Interviewer: Which surface of the target, Immunity protein 50, does this nanobody cover?

Designer: It lies across a set of strands and their adjoining loops, where hydrophobic side chains sit among acidic and other polar ones. All structures and shifts in binding described here are computed, and none has been checked by measurement.

Interviewer: The target's sequence is: MRITLTALHSDPSSALWVDFRCAFGEGRGQWLGAPPQVAQEHEVELSLEDEFRWQHNLWASAGPEPQMTRDKDGLHITGQLLQVDEDGGAALAIGASIILLSVQGCTRPLPGFISLLARQVSLQPLAL

The starting nanobody, numbered sequentially and not by an antibody scheme, is: QVQLQESGGGLVQPGGSLRLSCAASGSISSILAVGWYRQAPGKQREQVATILNNDITFYADSVKGRFTISRDNAKNTVYLQMNSLKPEDTAVYYCNAFWLNAKRRFGRSWGQGTQVTVSS

In silico complex, binder last:
């Protein structure tokens, strides 16, 4: 996913957090690469480390528009859930980007449109 | 588990065409998404075209109308037809696939890349 960094935040206890803008809106996540600068553009892999449970923090959406917004509760994403594996590992598409997550209790036919609220967001830049 | 091999790169004149192929092999149950990325010298890798398992496609603005992504599920192969090539299209082209193996485990693979050079 292509992002533009809009702010950097240092957490004294752990890691670098970034605010970013993308084609679907805006977000915040933990930066897993070399220290970046504000205004830089990066191609990143977005990961959601949350434990998602159907009807709790992940639910059906009418779709079809991919969306990403951030508020005080976390990162809100609307996208297409492509498949869930035997261990609850799942693939979510937001536009051309694939996001890895863990899902329990999803019984709807797939692929299908979903919305989620994530609080454990990380960004891995595609570096040389 | 899943290996990707790109082919079809080469030297071509401006306005020419190339067809890239990305062949997947190994223990595959399904391919959920395939993307083409490119990287020019000194630049960051960028998304070019992606096809999902429901045939929805996405293109970078710089290639819309010139490039077409397609797939042959029987061969586990994805193609990138590149028409009206420009010098700015010169890069190493990488395929990327998100897959489910025969044991129903997710994985992601990158190919090693194929060089495309557009020069007179």

What does Ile56Glu, in the binder's CDR2, do?

Designer: It ranks higher than the start and becomes the incumbent, the best design so far and the one we build on. Both the isoleucine and the glutamate only graze target Gln80, so the contacts hardly explain the gain. A polar side chain may simply suit a spot beside an amide better.

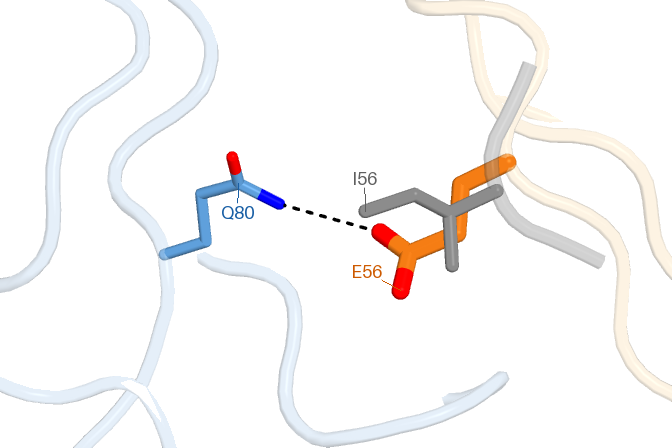
Ile56Glu beside target Gln80, with the old side chain in gray, the new one in orange and the target in blue. Here and below, any dashes link polar atoms that lie close in one sampled model; the text follows the consensus of the predictions, so the two can differ.

Interviewer: What about Ala33Phe in CDR1?

Designer: The calculation strongly disfavors it. Binder Ala33 rests against target Ile98, and with phenylalanine there the nanobody cannot be placed reliably. The ring is probably hard to fit where a methyl group sat.

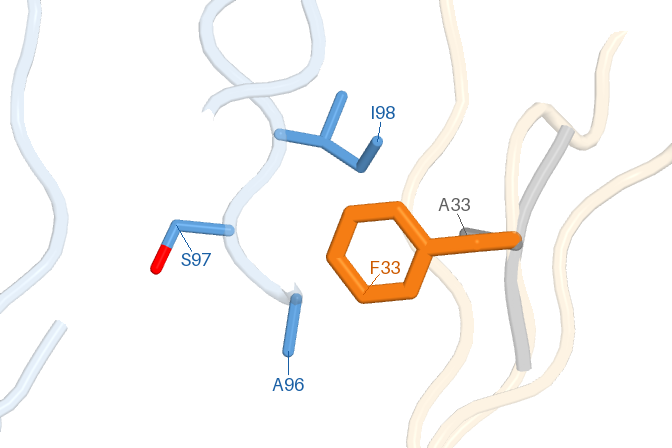
Ala33Phe overlaid on the incumbent's pose, with target Ala96, Ser97 and Ile98.

Interviewer: How does Leu100Phe in the binder's CDR3 fare?

Designer: It is predicted to be neutral, so the incumbent stays. The leucine only brushes target Gln83 and Asp85, whereas the ring lies against both, and binder Arg45 picks up target Leu128. Added contact alone does not guarantee a higher rank.

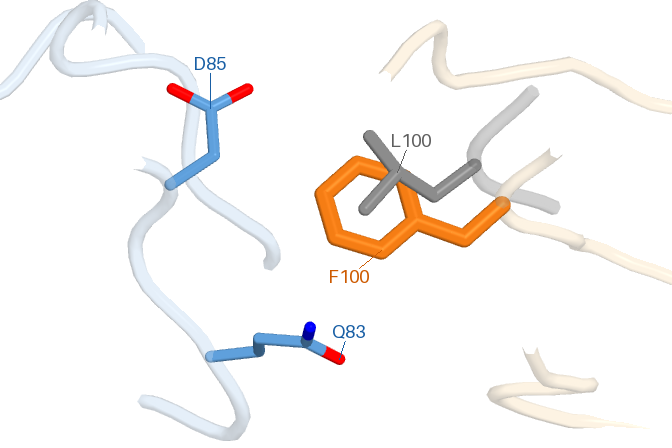
Leu100Phe with target Gln83 and Asp85.

Interviewer: And Leu52Glu in CDR2?

Designer: Predicted binding is greatly reduced. Binder Leu52 lightly touches target Ala93, Gly95 and Ile98, while the glutamate design has no dependable pose. Those nonpolar neighbors would offer a carboxylate little in return for the water it sheds.

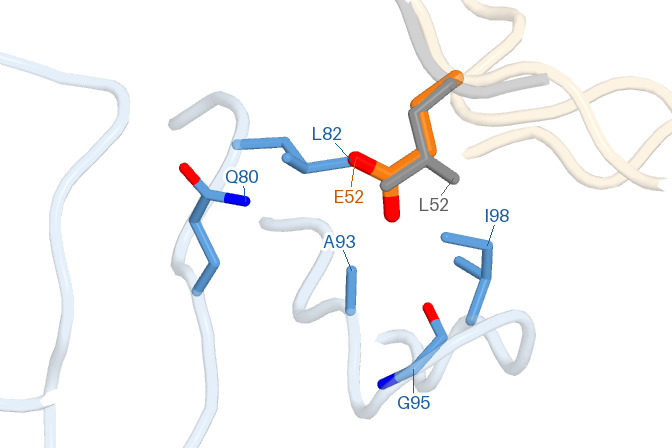
Leu52Glu overlaid on the incumbent's pose, with target Gln80, Leu82, Ala93, Gly95 and Ile98.

Interviewer: What happens with Leu32Arg in CDR1?

Designer: That design ranks far lower. Binder Leu32 leans on target Gln83, and with arginine the modelled complex becomes uncertain. Although glutamine is polar, the useful contact may be with its carbon stem, which a compact hydrophobic side chain covers well.

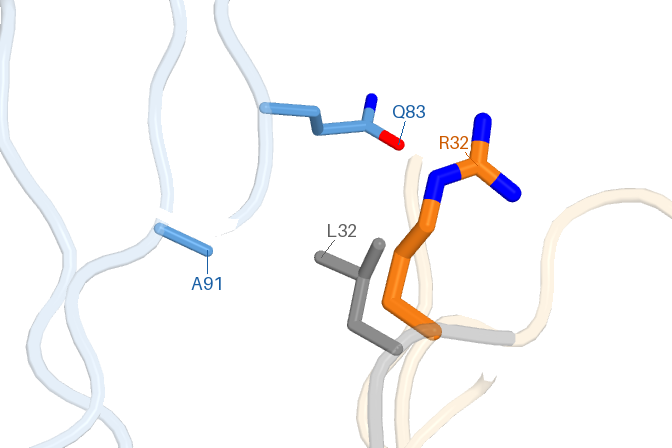
Leu32Arg with target Gln83 and Ala91.

Interviewer: How does Leu52Ile compare with the incumbent?

Designer: It ranks lower. Isoleucine still skims target Ile98, but trades light contact with target Ala93 and Gly95 for Gln80, and binder Leu32 comes off target Gln83. Branching closer to the backbone may shift how the loops sit, even with hydrophobicity preserved.

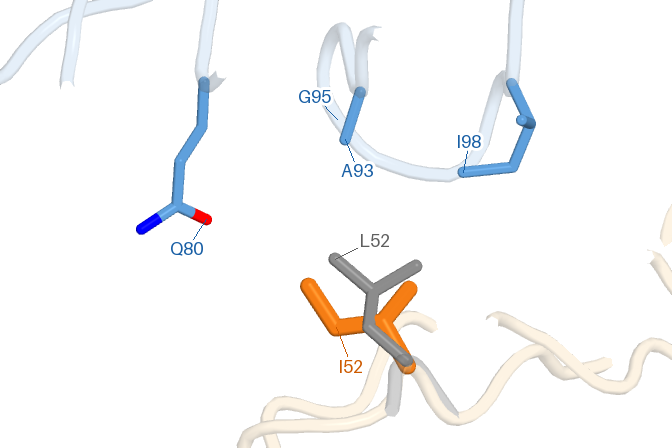
Leu52Ile with target Gln80, Ala93, Gly95 and Ile98.

Interviewer: What does Phe58Ser in CDR2 do?

Designer: It is predicted to be strongly deleterious. Binder Phe58 covers the target loop at Gly95 and Ala96, and the serine design finds no convincing placement. Such small residues leave backbone exposed for a flat ring to lie on, a role serine probably cannot fill.

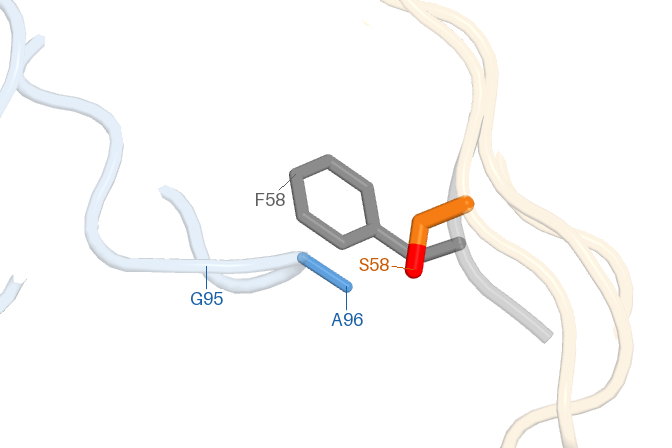
Phe58Ser with target Gly95 and Ala96.

Interviewer: And Phe98Gly in CDR3?

Designer: Predicted binding is reduced. Binder Phe98 presses on target Ile98 and Leu100, while glycine keeps no lasting contact. Binder Arg104 also stops packing against target Glu86 and gains a hydrogen bond to target Ser102. Uncovering the hydrophobic pair is the likely cost.

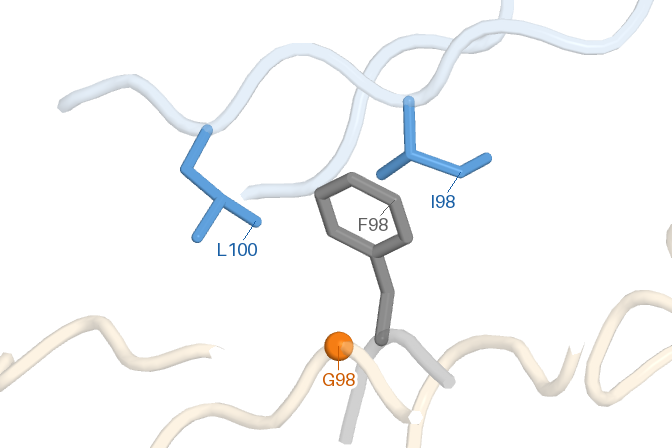
Phe98Gly with target Ile98 and Leu100.

Interviewer: Where does Phe58Thr rank?

Designer: Far below the incumbent. The ring over target Gly95 and Ala96 is gone, and no trustworthy pose emerges. Threonine has a methyl group that serine lacks, but apparently neither can replace a broad aromatic face.

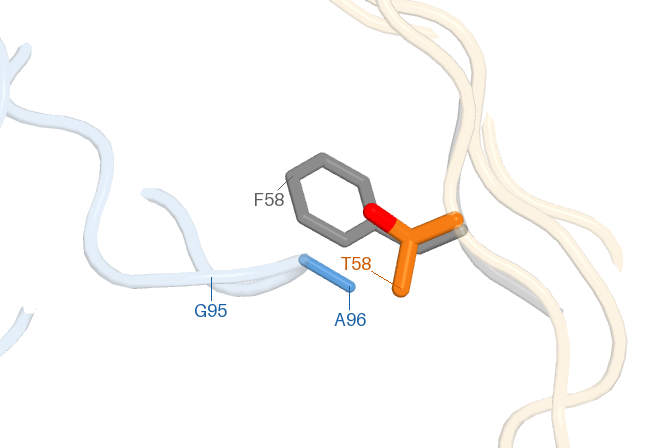
Phe58Thr with target Gly95 and Ala96.

Interviewer: What is predicted for Leu52Trp?

Designer: It is heavily disfavored. Leucine's light contacts with target Ala93, Gly95 and Ile98 give way to an unresolved placement, perhaps because tryptophan is too bulky. Together with glutamate and isoleucine, this suggests a site sensitive to size, polarity and shape.

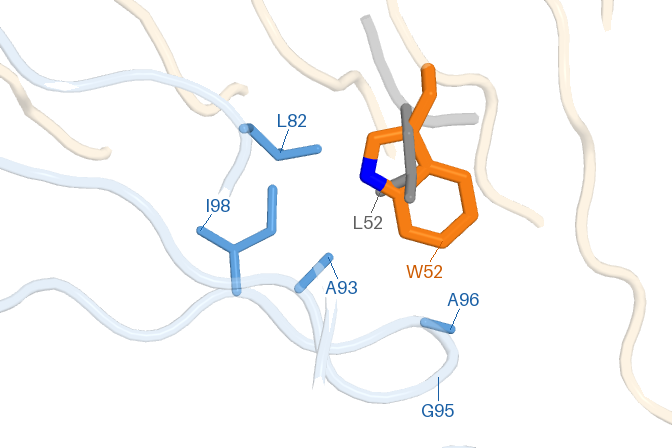
Leu52Trp with target Leu82, Ala93, Gly95, Ala96 and Ile98.

Interviewer: What about Ala33Ile?

Designer: It ranks far lower. Where alanine sits against target Ile98, isoleucine leaves the complex poorly defined. Like phenylalanine, it is hydrophobic but larger, so limited room is a plausible cause.

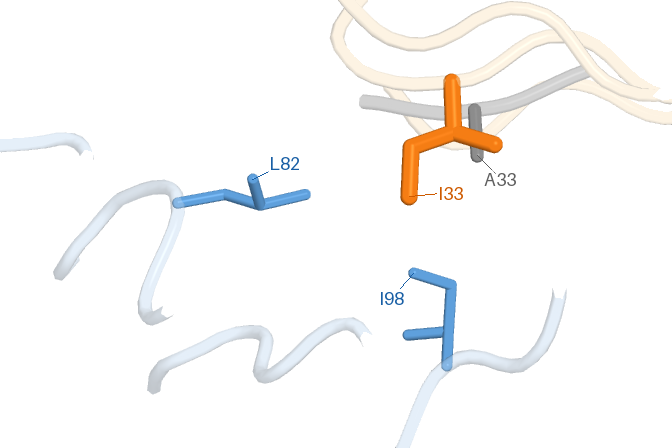
Ala33Ile with target Leu82 and Ile98.

Interviewer: How does Thr50Ser in CDR2 fare?

Designer: Predicted binding is sharply reduced. Binder Thr50 nestles against target Ala96, and the serine design cannot be positioned with confidence. Serine keeps the hydroxyl and loses only a methyl group, which suggests that this methyl matters for packing or for holding the local shape.

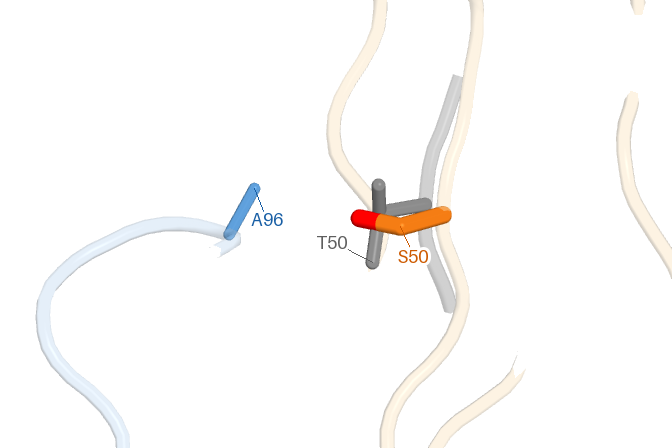
Thr50Ser with target Ala96.

Interviewer: And Phe98Tyr?

Designer: It is favored by the calculation and joins Glu56 in the new incumbent. The ring still covers target Ile98 and Leu100, and tyrosine adds a hydrogen bond to target Glu45. Elsewhere, binder Arg104 gains a salt bridge to target Asp85, while binder Tyr37 loses its packing against target Glu43. Tyrosine seems suited to a place where hydrophobic surface meets an acidic edge.

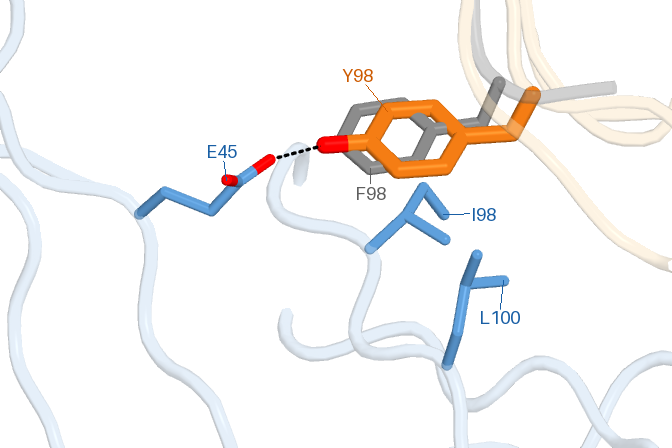
Phe98Tyr with target Glu45, Ile98 and Leu100.

Interviewer: What happens with Phe106Ile in CDR3?

Designer: Predicted binding is improved, and this change is carried forward too. Phenylalanine contacts target Asp85, Gly89, Ala90 and Leu100. Isoleucine lies along target Gln83, Val84, Asp85 and Ala90, with a backbone hydrogen bond to Asp85.

Other binder residues adjust. Arg104 forms a backbone-to-backbone hydrogen bond with target Glu86, Arg105 meets target Asp87, and Leu52 settles against target Ala93. In exchange, binder Arg104 gives up its packing and salt bridge with target Asp85, and binder Arg108 its packing against target Glu45. The smaller side chain, which favors an extended backbone, may let CDR3 draw closer to the target strand.

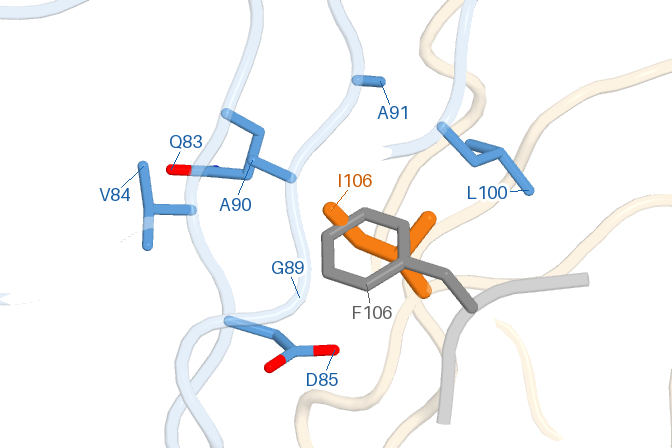
Phe106Ile with target Gln83, Val84, Asp85, Gly89, Ala90, Ala91 and Leu100.

Interviewer: What does Tyr98Arg do?

Designer: It is predicted to be highly deleterious. Binder Tyr98 rests on target Ile98 and Leu100, and with arginine there is no reliable pose. Target Glu45 could in principle pair with the charge, but that apparently does not make up for taking the ring off the hydrophobic pair.

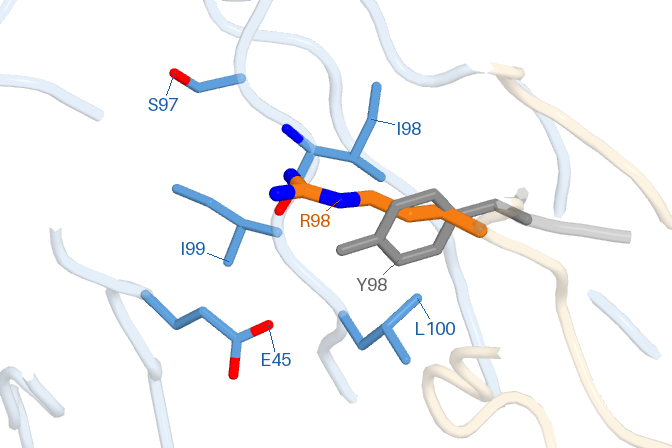
Tyr98Arg overlaid on the incumbent's pose, with target Glu45, Ser97, Ile98, Ile99 and Leu100.

Interviewer: How does Ala33Phe fare on the present incumbent?

Designer: It ranks lower, though less drastically than before. This time the ring finds a place, keeping alanine's contact with target Ile98 and adding target Ala96. Binder Ile106 and Arg108 gain packing against target Ala91 and Glu45, respectively. However, binder Thr50 comes off target Ala96, binder Leu52 leaves target Ala93, and binder Asn54 loses its hydrogen bond to target Gln80. The ring seems to make room by displacing CDR2.

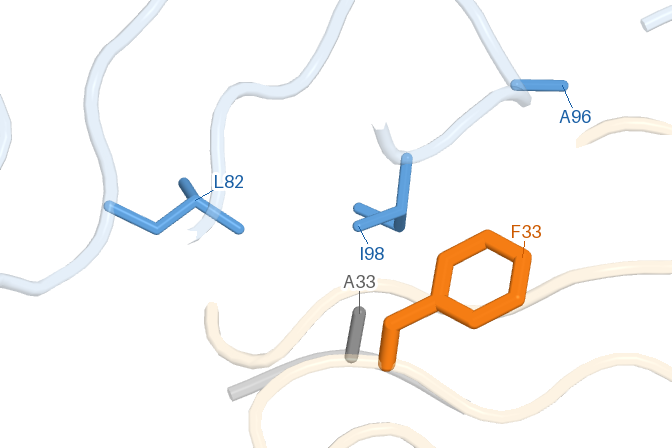
Ala33Phe with target Leu82, Ala96 and Ile98.

Interviewer: What about Arg104Asn in CDR3?

Designer: Predicted binding is essentially unchanged, and the incumbent keeps arginine. Arginine packs against target Glu86 and shares a backbone hydrogen bond with it. Asparagine touches target Asp85 and Glu86 without that bond, and binder Ile106 loses target Val84. The positive charge here appears dispensable despite the acidic neighbors.

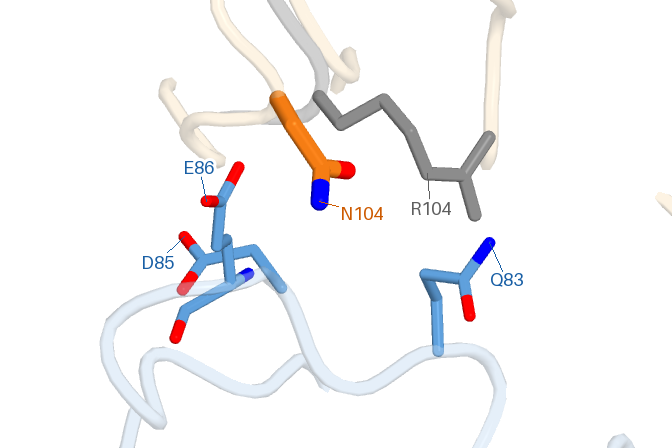
Arg104Asn with target Gln83, Asp85 and Glu86.

Interviewer: How does Ser30Lys in CDR1 compare?

Designer: It ranks about the same and is not kept. Serine has no persistent contact with the target, and lysine only just reaches target Gln83. Binder Gln44 loses its hydrogen bond to the backbone of target Glu41, without evident cost. Position 30 probably lies at the margin of the interface.

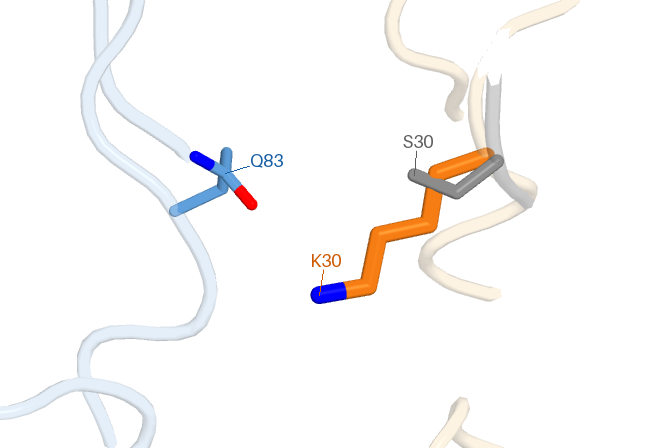
Ser30Lys with target Gln83.

Interviewer: Which design is best overall?

Designer: The one combining Ile56Glu, Phe98Tyr and Phe106Ile, which ranks far higher than the start and has a confidently predicted interface. Its sequence is: QVQLQESGGGLVQPGGSLRLSCAASGSISSILAVGWYRQAPGKQREQVATILNNDETFYADSVKGRFTISRDNAKNTVYLQMNSLKPEDTAVYYCNAYWLNAKRRIGRSWGQGTQVTVSS

In this model, binder Glu56 joins binder Asn54 in hydrogen bonding to target Gln80, and binder Arg105 and Arg108 form salt bridges with target Asp87 and Glu45, respectively. The hydrogen bond from binder Tyr98 to target Glu45 is no longer seen, so it is an uncertain explanation for that gain.

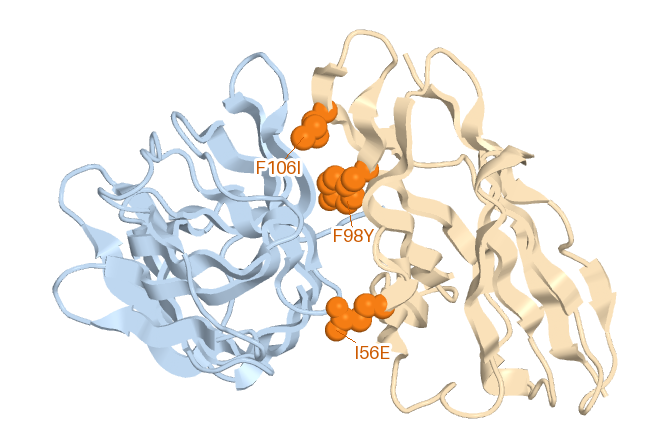
The whole final complex, with the target in pale blue, the binder in pale orange and the side chains that differ from the start as orange spheres.

Interviewer: So what does this target want from a binder?

Designer: The predictions favor closely fitted cover for the target's nonpolar surface from Ala93 to Leu100. On the binder, that means an aromatic ring at 98, preferably tyrosine, along with phenylalanine at 58, threonine at 50, leucine at 52 and a small alanine at 33. Around that core, they favor binder Leu32 against target Gln83, binder Glu56 beside target Gln80, and binder Ile106 along the target strand from Gln83 to Asp85. Binder positions 30, 100 and 104 each tolerate the one alternative tried.

They disfavor added bulk at binder positions 33 and 52, altered branching at 52, and trimming at 50, 58 or 98. Glutamate at 52 and arginine at 32 or 98 also rank far lower. Although the target carries many acidic residues, the predictions give no support to trading these fitted hydrophobic contacts for charge.